# Fitting a minibinder to the edge of a β-sheet

The edge of a β-sheet poses a double chemical problem: its backbone needs precisely aligned hydrogen-bond partners, while the surrounding side chains form an uneven surface, part oily and part charged. Here a 63-residue minibinder meets such a site on a secondary thiamine-phosphate synthase enzyme from the Parcubacteria group. All structures and binding changes are computed predictions, with nothing measured in the lab.

Target sequence: MRQTVVPNIRFKDITQEVTRIVALSEIHEGIVAVQTLHTTTALIVNENEEGLVENDIPLFFQKVCSEANYAHDCVERLQTLPQEPANGAAHLRSIALSRGNPSVSLIIANYKIHLGTWQSIILYDFDPDDRPCRTVIVQILGNHQ

Starting binder: RRRDLRGRLIPRLAALQIDPDGRATIFVNAGIPDDDEPLTEEEREANREFDRRFDEIVARARR

Modelled complex:
């Protein structure tokens, strides 16, 4: 994951990985679904411009979903879960960015994914110190022609 | 168009595991569609092995 200007927010552009998976599928036309498996991450399709991705988006969520005393992070709960960080803000940031949807869906035509010139598939990680790795699953539904 | 020489191990389901350093490891579906041609026993076993591996990857990701 690449570091942003906010220490506990990281991201990865996974466009190349998804594009490779679609190309290997040899599907002529259909849909690709890209789904995160983590409640403290979010997938977006937007511009991979450094100022936007590393500065503006992280600072927006630091301000809107700031660190605070969330009920999810109460001392009683965390004492029973020794590996669980205080991550209430991370959950809210994930919900706010994803609108509660763990997945994005994209069009396959002519054996390739179709993204606009400025569209990248970006995974944000709002609790990067909690997990050794993050998992995204990809499924393709379509025909060969 | 054409699958590879055998057309047998074309991914339709994959998992990406992204480590803290940002490296992505791709586990692709080695399964073969059961469409116009009967699967061999080797192809059926490959599909079962992928399903087991995929389930393990998903189970490990839940925390």
């Amino acid at each position: 994951m690449r570091q942003t200007v906010v220490p506990n927010i990281r991201f990865k552009d996974i466009t190349q990985e998804v594009t490779r998976i679609v190309a290997l599928s040899e599907i002529h036309e259909g849909i690709v679904a890209v789904q995160t498996l983590h409640t403290t991450t979010a997938l977006i399709v937007n511009e991979n411009e450094e100022g936007l991705v590393e500065n503006d988006i992280p600072l927006f969520f630091q301000k809107v979903c700031s660190e605070a005393n969330y009920a999810h992070d109460c001392v009683e709960r965390l004492q029973t879960l020794p590996q669980e960080p205080a991550n209430g803000a991370a959950h809210l940031r994930s919900i706010a960015l994803s609108r509660g949807n763990p997945s994005v869906s994209l069009i396959i035509a002519n054996y390739k994914i179709h993204l606009g010139t400025w569209q990248s598939i970006i995974l944000y990680d709002f609790d990067p110190d909690d997990r050794p790795c993050r998992t995204v699953i990809v499924q393709i539904l379509g025909n060969h022609q | 168009r054409r699958r590879d020489l055998r057309g047998r191990l074309i991914p339709r389901l994959a998992a990406l595991q992204i480590d803290p350093d940002g490296r992505a490891t791709i586990f692709v579906n080695a399964g073969i569609p059961d469409d116009d041609e009967p699967l061999t026993e080797e192809e059926r076993e490959a599909n079962r092995e992928f399903d087991r591996r995929f389930d393990e990857i998903v189970a490990r990701a839940r925390r």

Each step swaps binder residues in the reference, the best design so far.

## 1. V28F

V28, on the binder's second strand, has no lasting contact with the target. Does phenylalanine increase predicted binding, decrease it or leave it unchanged?

It increases it, and V28F joins the reference. The ring lies against the target's helix residues I21, L24 and S25, probably covering a largely nonpolar patch that valine cannot reach.

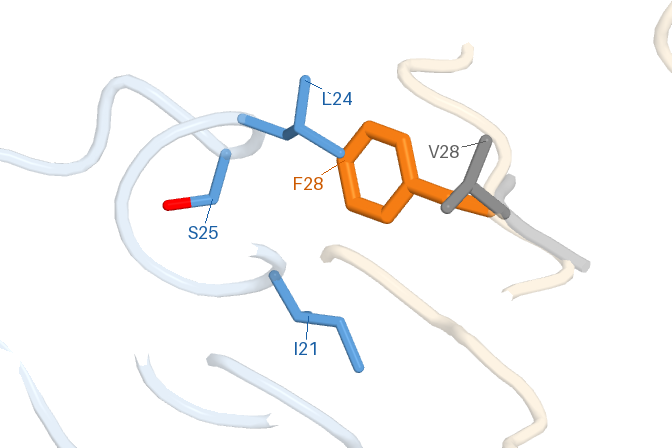
V28F beside target I21, L24 and S25, with the old side chain gray, the new one orange and target residues blue. The close-ups each come from a single predicted structure, whose polar contacts are dashed; a bond that most other predictions lack is treated as absent in the text.

## 2. I10M, A14L and I26V

On the binder's first strand, I10 touches target I27 and H144 and pairs with G142, while A14 touches target I21 and pairs with V138. Second-strand I26 meets target E17, R20 and I21. How do these swaps change binding?

They erode predicted binding severely, so the reference stands. M10 moves to target S25 and loses its backbone pairing. L14 adds packing against target V138, but binder V26 and F28 both leave the target helix. That separation may explain the loss, though no single swap can be blamed.

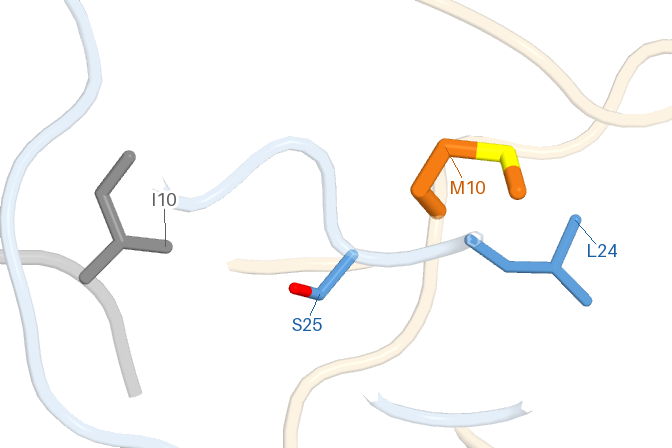
I10M near target L24 and S25, with the old binder laid onto the new pose.

## 3. L16A, F54L and A61S

First-strand L16 sits among target I14, E17 and V136. F54, in the binder's helix, touches target I137, and A61, just beyond it, touches target L37. Do these swaps make a better binder?

No, a far worse one is predicted, and they are dropped. The binder can no longer be placed reliably. All three reduce hydrophobic character at a contact, a plausible shared cause.

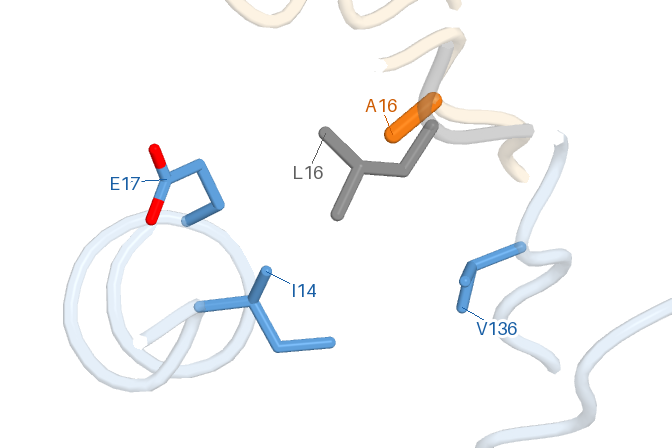
L16A with target I14, E17 and V136.

## 4. I26E

Binder I26 rests against E17, R20 and I21 on the target helix. Should I26E count as a gain-of-binding variant?

No, predicted binding is about the same, and the reference keeps isoleucine. Glutamate forms a salt bridge with target R20, which may repay the lost packing.

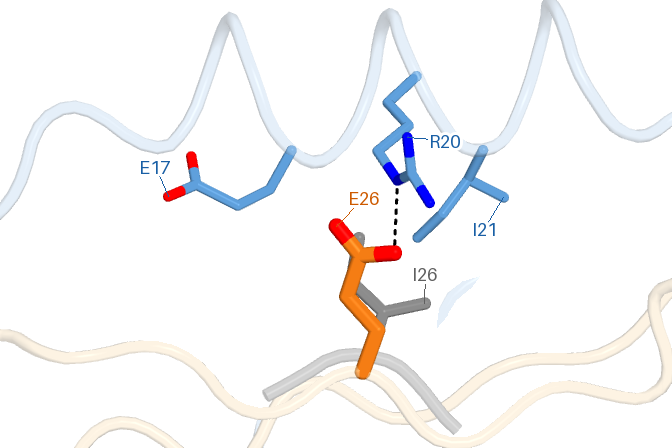
I26E with target E17, R20 and I21.

## 5. R12A, I18V and A30R

On the first strand, R12 touches target S25 and I27 and hydrogen-bonds to the S25 backbone, while I18 touches target M1 and K12. Second-strand A30 has no steady partner. Is binding lost with these swaps?

No, the prediction is a gain, and all three enter the reference. A12 retains backbone pairing with target I140, and V18 keeps isoleucine's contacts. R30 takes over the bond to target S25 and adds a salt bridge with target E26. Arginine may be better placed here, but the swaps are not tested separately.

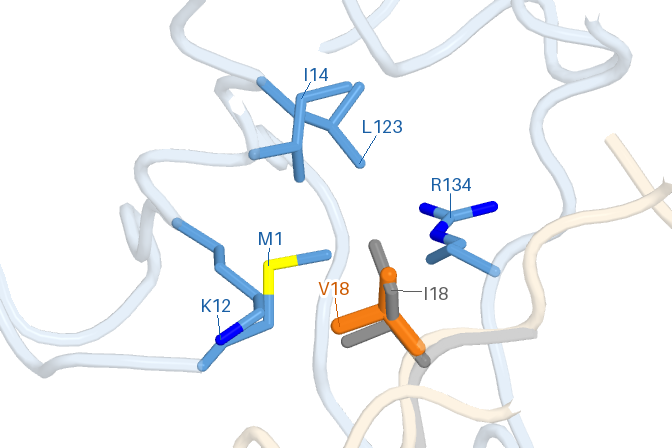
I18V with target M1, K12, I14, L123 and R134.

## 6. F28L

Binder F28 covers target I21, L24 and S25. Can you tell whether leucine improves affinity?

Predicted affinity drops sharply, so phenylalanine stays. Leucine reaches only target L24, and binder R30 loses its bond to target S25. Like valine, it seems too small to span this patch.

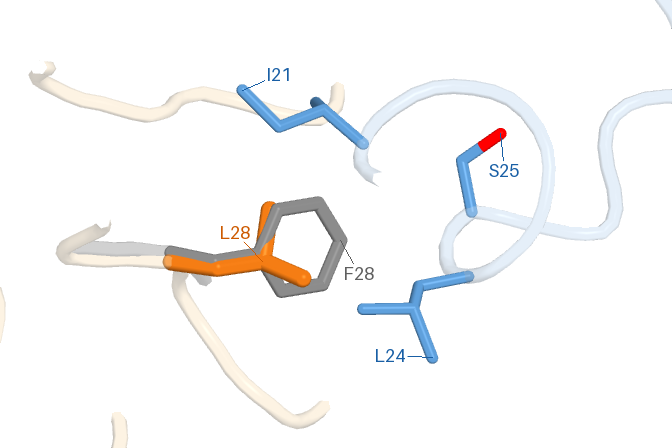
F28L with target I21, L24 and S25.

## 7. L16E

Binder L16 pairs with the backbone of target V136 and nestles against I14, E17 and V136. With glutamate, does binding rise, fall or hold?

Modelled binding falls steeply, with no dependable pose, and leucine stays. A negative charge probably suits neither the hydrophobic neighbors nor the target's acidic E17.

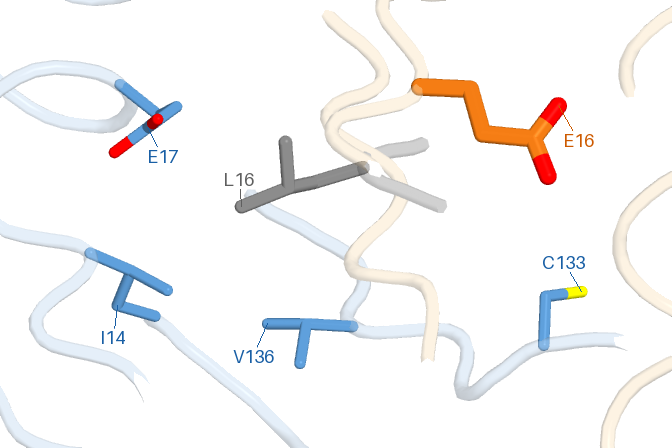
L16E near target I14, E17, C133 and V136, with the variant laid onto the earlier design's pose.

## 8. L5K

L5, in the binder's opening loop, leans on target H144. What does lysine do to binding?

It weakens predicted binding and is set aside. K5 only grazes target Q145, binder R6 loses its contact there, and binder R30 loses its bond to target S25. Leucine may help hold the loop against the target's tail.

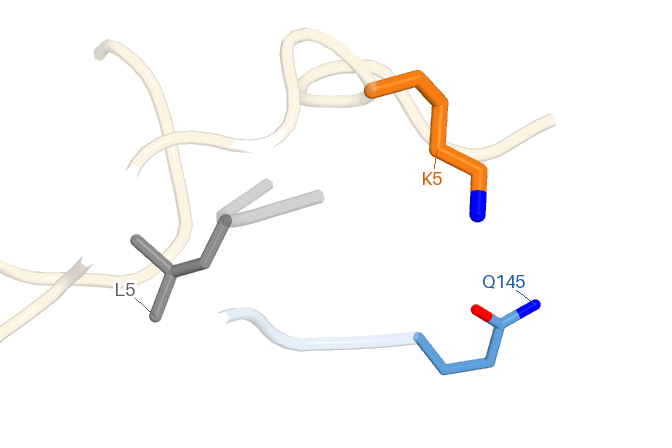
L5K near target Q145, with the old binder laid onto the new pose.

## 9. Q17D, V18L and R30K

First-strand Q17 touches target C133, V18 touches target M1 and K12, and R30 engages target S25 and E26. Do these modest-looking swaps improve the binder?

No, it is predicted to be much worse, and none is kept. Without a trustworthy pose, contacts cannot show whether the added acid, the altered branching or the loss of arginine matters most.

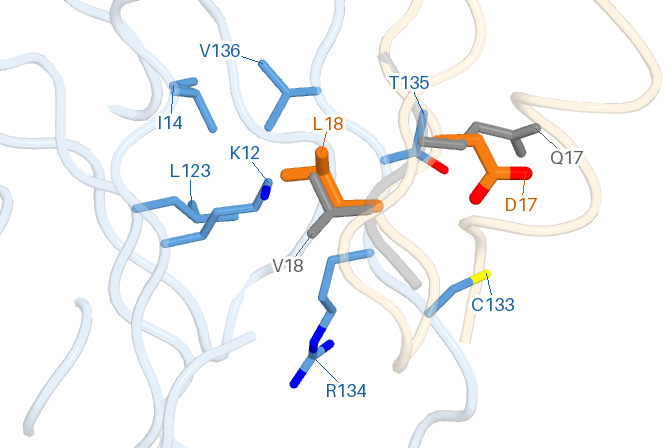
V18L and Q17D with target K12, I14, L123, C133, R134, T135 and V136.

## 10. A14M, F28L and A61E

Binder A14 and F28 share target I21, with F28 also covering L24 and S25, and binder A61 touches target L37. Is this a variant that gains binding?

No, it loses predicted binding heavily, finds no convincing placement and is discarded. F28L alone is very costly in step 6, so this result says little about the other swaps.

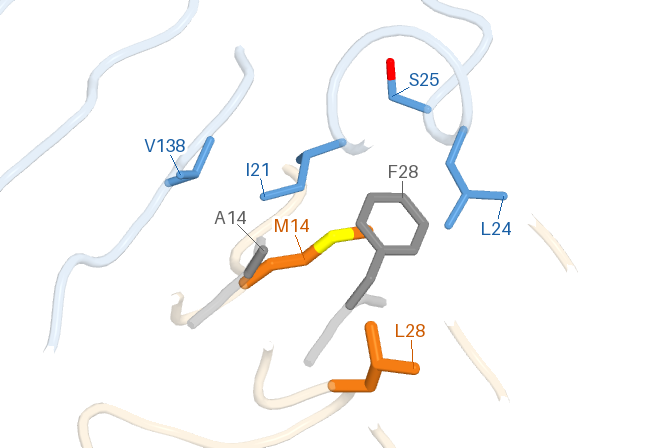
A14M and F28L with target I21, L24, S25 and V138.

## 11. R8V

R8, early in the binder's first strand, only brushes target G142, N143 and H144. Does valine cost any binding?

Yes, predicted binding declines, and arginine stays. Valine brushes the same residues, so local contacts do not explain the decline. The effect may be indirect, since binder L5 and R6 release the target's tail and R30 loses its bond to target S25.

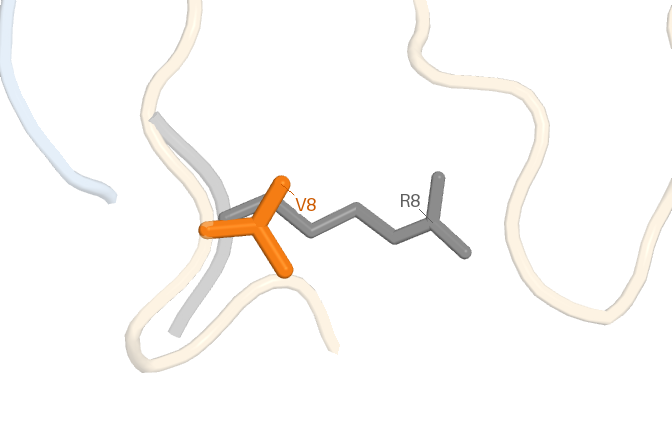
R8V, with no target residue near enough to draw.

## 12. L5R, P20E and A61V

All three lie in binder loops. L5 touches target H144, P20 touches target P132 and pairs with M1, and A61 touches target L37. Would you expect affinity to improve?

Computed affinity drops greatly, leaving the reference unchanged. V61 adds contacts with target H38 and T135, but R5 finds no stable partner and E20 keeps only the backbone bond. The lost packing may outweigh the additions.

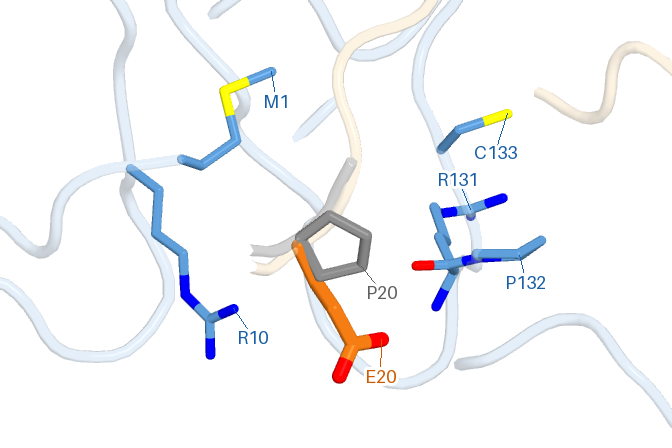
P20E with target M1, R10, R131, P132 and C133.

## 13. P11H, F28V and R30L

First-strand P11 touches target L141, while binder F28 and R30 hold the target from I21 to E26. Is binding increased, decreased or unchanged?

It is greatly decreased in the prediction, and the swaps are rejected. The binder docks differently: V28 and L30 pair with target V138 and V136, formerly the first strand's partners, and H11 bonds to target E17. Together the swaps may let the second strand compete for the sheet edge.

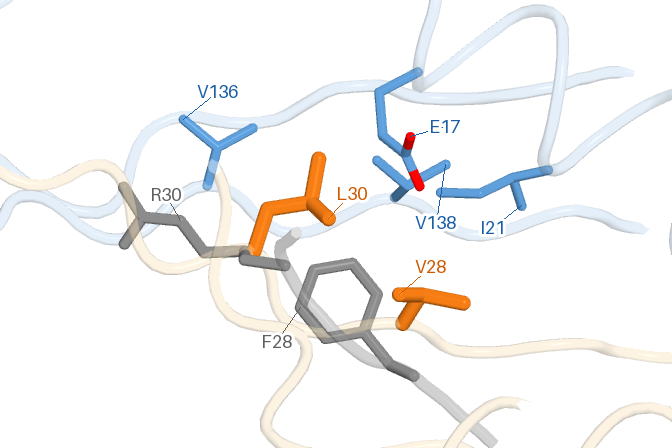
R30L and F28V near target E17, I21, V136 and V138, with the old binder laid onto the new pose.

## 14. L13W

First-strand L13 lies against target Q139. How does tryptophan change binding?

It erodes predicted binding badly, so leucine remains. W13 still touches target Q139, but binder Q17 leaves target C133, and binder R62 loses hydrogen bonds to target H38 and Q83. The bulky ring may shift how the binder sits.

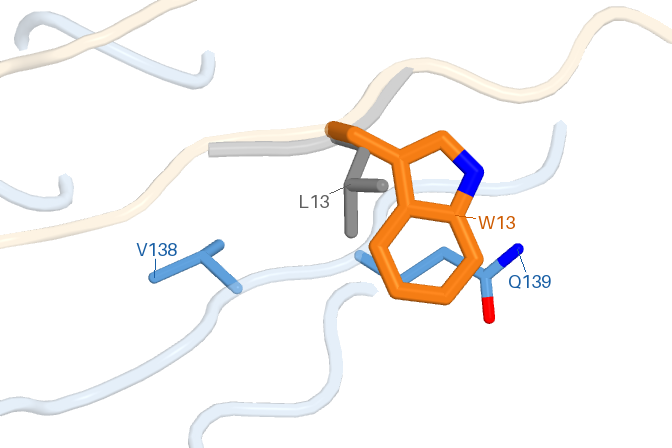
L13W with target V138 and Q139.

## 15. I10H

Binder I10 touches target I27 and pairs with the G142 backbone. Does histidine make this a better binder?

No, the predicted binder is far worse, and isoleucine stays. H10 trades both interactions for contact with target H144, and binder L5 and R6 lose the target's tail. The methionine variant in step 2 loses the same pairing, suggesting that β-branched isoleucine helps keep the strand aligned.

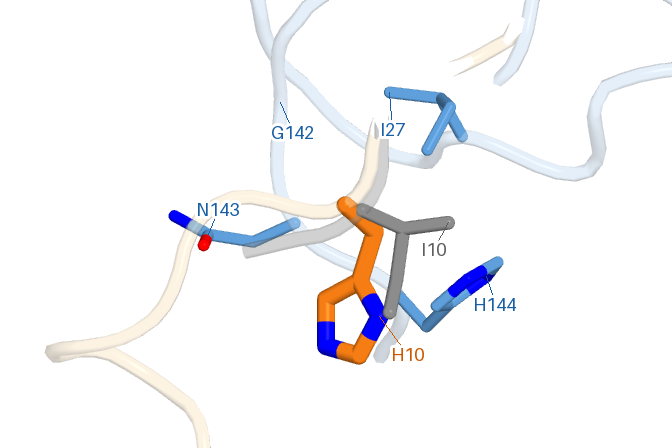
I10H with target I27, G142, N143 and H144.

## 16. R6N, V18W and I57T

Binder R6 touches target Q145, V18 touches target M1 and K12, and I57, in the binder's helix, touches target T135. Do these swaps amount to a gain in binding?

No, a large loss is predicted, with no reliable pose, and none is carried forward. Tryptophan could crowd a space that accepts valine or isoleucine, though the other swaps may contribute.

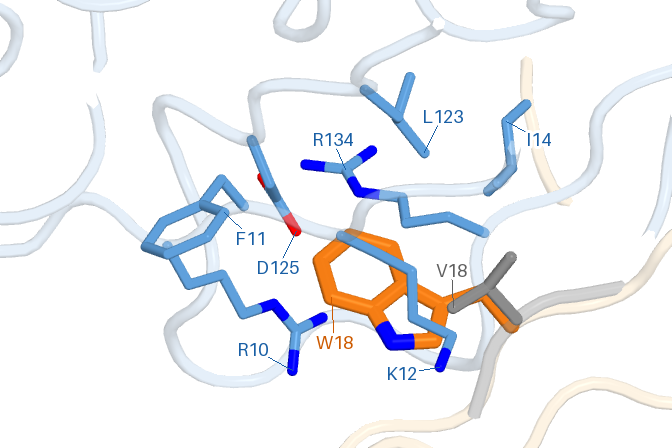
V18W with target R10, F11, K12, I14, L123, D125 and R134.

## 17. R8P, F28Y and R63Y

Binder R8 skims the target's tail, and F28 covers target I21, L24 and S25. The binder's terminal R63 bonds to target T39 and T40, touches H91 and forms a salt bridge with E84, despite lying near positive R77. Is binding lost here?

Yes, modelled binding declines, and the reference holds. Y28 keeps the ring's contacts and adds hydrogen bonds to the target backbone at L24 and S25. However, P8 and Y63 make only glancing contact, and binder L5 and R6 disengage. Losses at both ends of the binder seem the likelier cause.

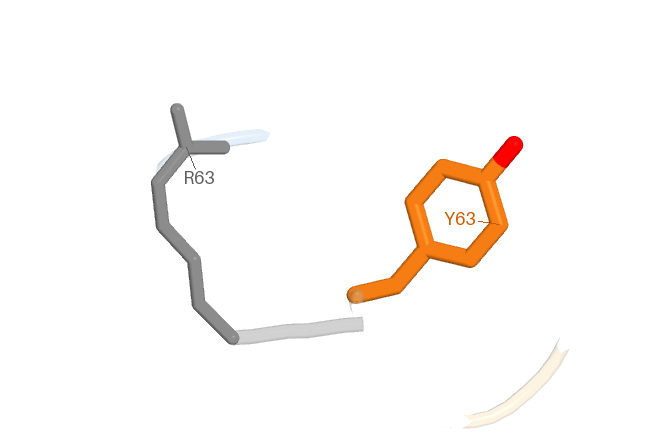
R63Y, with the old binder laid onto the new pose and no target residue near enough to draw.

## 18. L5R

Binder L5 rests on target H144. Does arginine, on its own, improve affinity?

No, predicted affinity drops, and leucine stays. R5 makes no lasting contact, and binder R30 loses its bond to target S25. As with lysine, a flexible, charged side chain seems a poor substitute for leucine's packing.

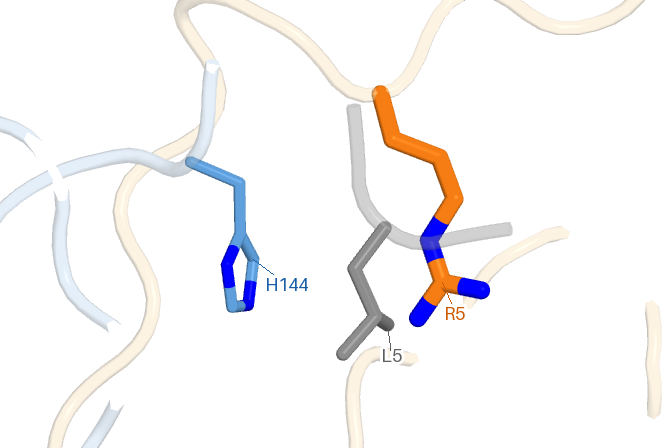
L5R with target H144.

## What this target wants

The best design is the reference from step 5, carrying R12A, I18V, V28F and A30R. It is predicted to bind far better than the start, with a confidently modelled interface.

Final binder: RRRDLRGRLIPALAALQVDPDGRATIFFNRGIPDDDEPLTEEEREANREFDRRFDEIVARARR

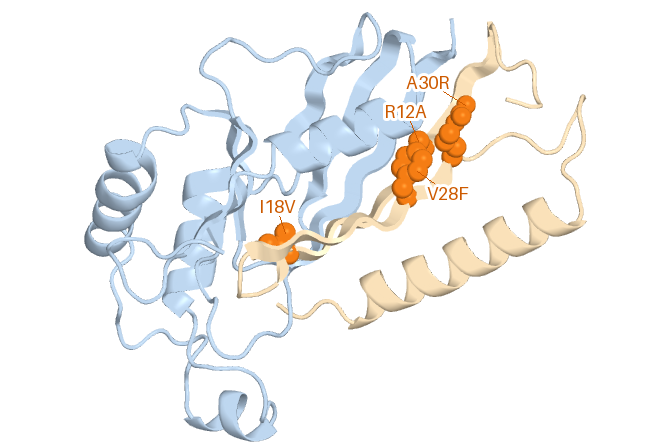
The final complex, with the target pale blue, the binder pale orange and side chains that differ from the start as orange spheres.

The predictions favor a strand that extends the target's sheet, pairing binder positions 10, 12, 14, 16 and 18 with target G142, I140, V138, V136 and R134. Single swaps support isoleucine at 10 and leucine at 13 and 16. Small A14 and compact V18 also fit, though their evidence comes only from combined swaps.

On the second strand, the predictions favor an aromatic ring at 28 spanning target I21, L24 and S25. Position 26 accepts either hydrophobic packing or an acid facing target R20, and arginine at 30 appears well suited to target S25 and E26. At the binder's ends, L5 and R8 are worth keeping. Binder F54, I57, V58 and A61 supply nonpolar contacts, while R62 and R63 reach target E84, although none of these is tested alone.

The predictions argue against an acid at binder position 16, a positive charge at 5, histidine at 10, tryptophan at 13 and a smaller aliphatic side chain at 28.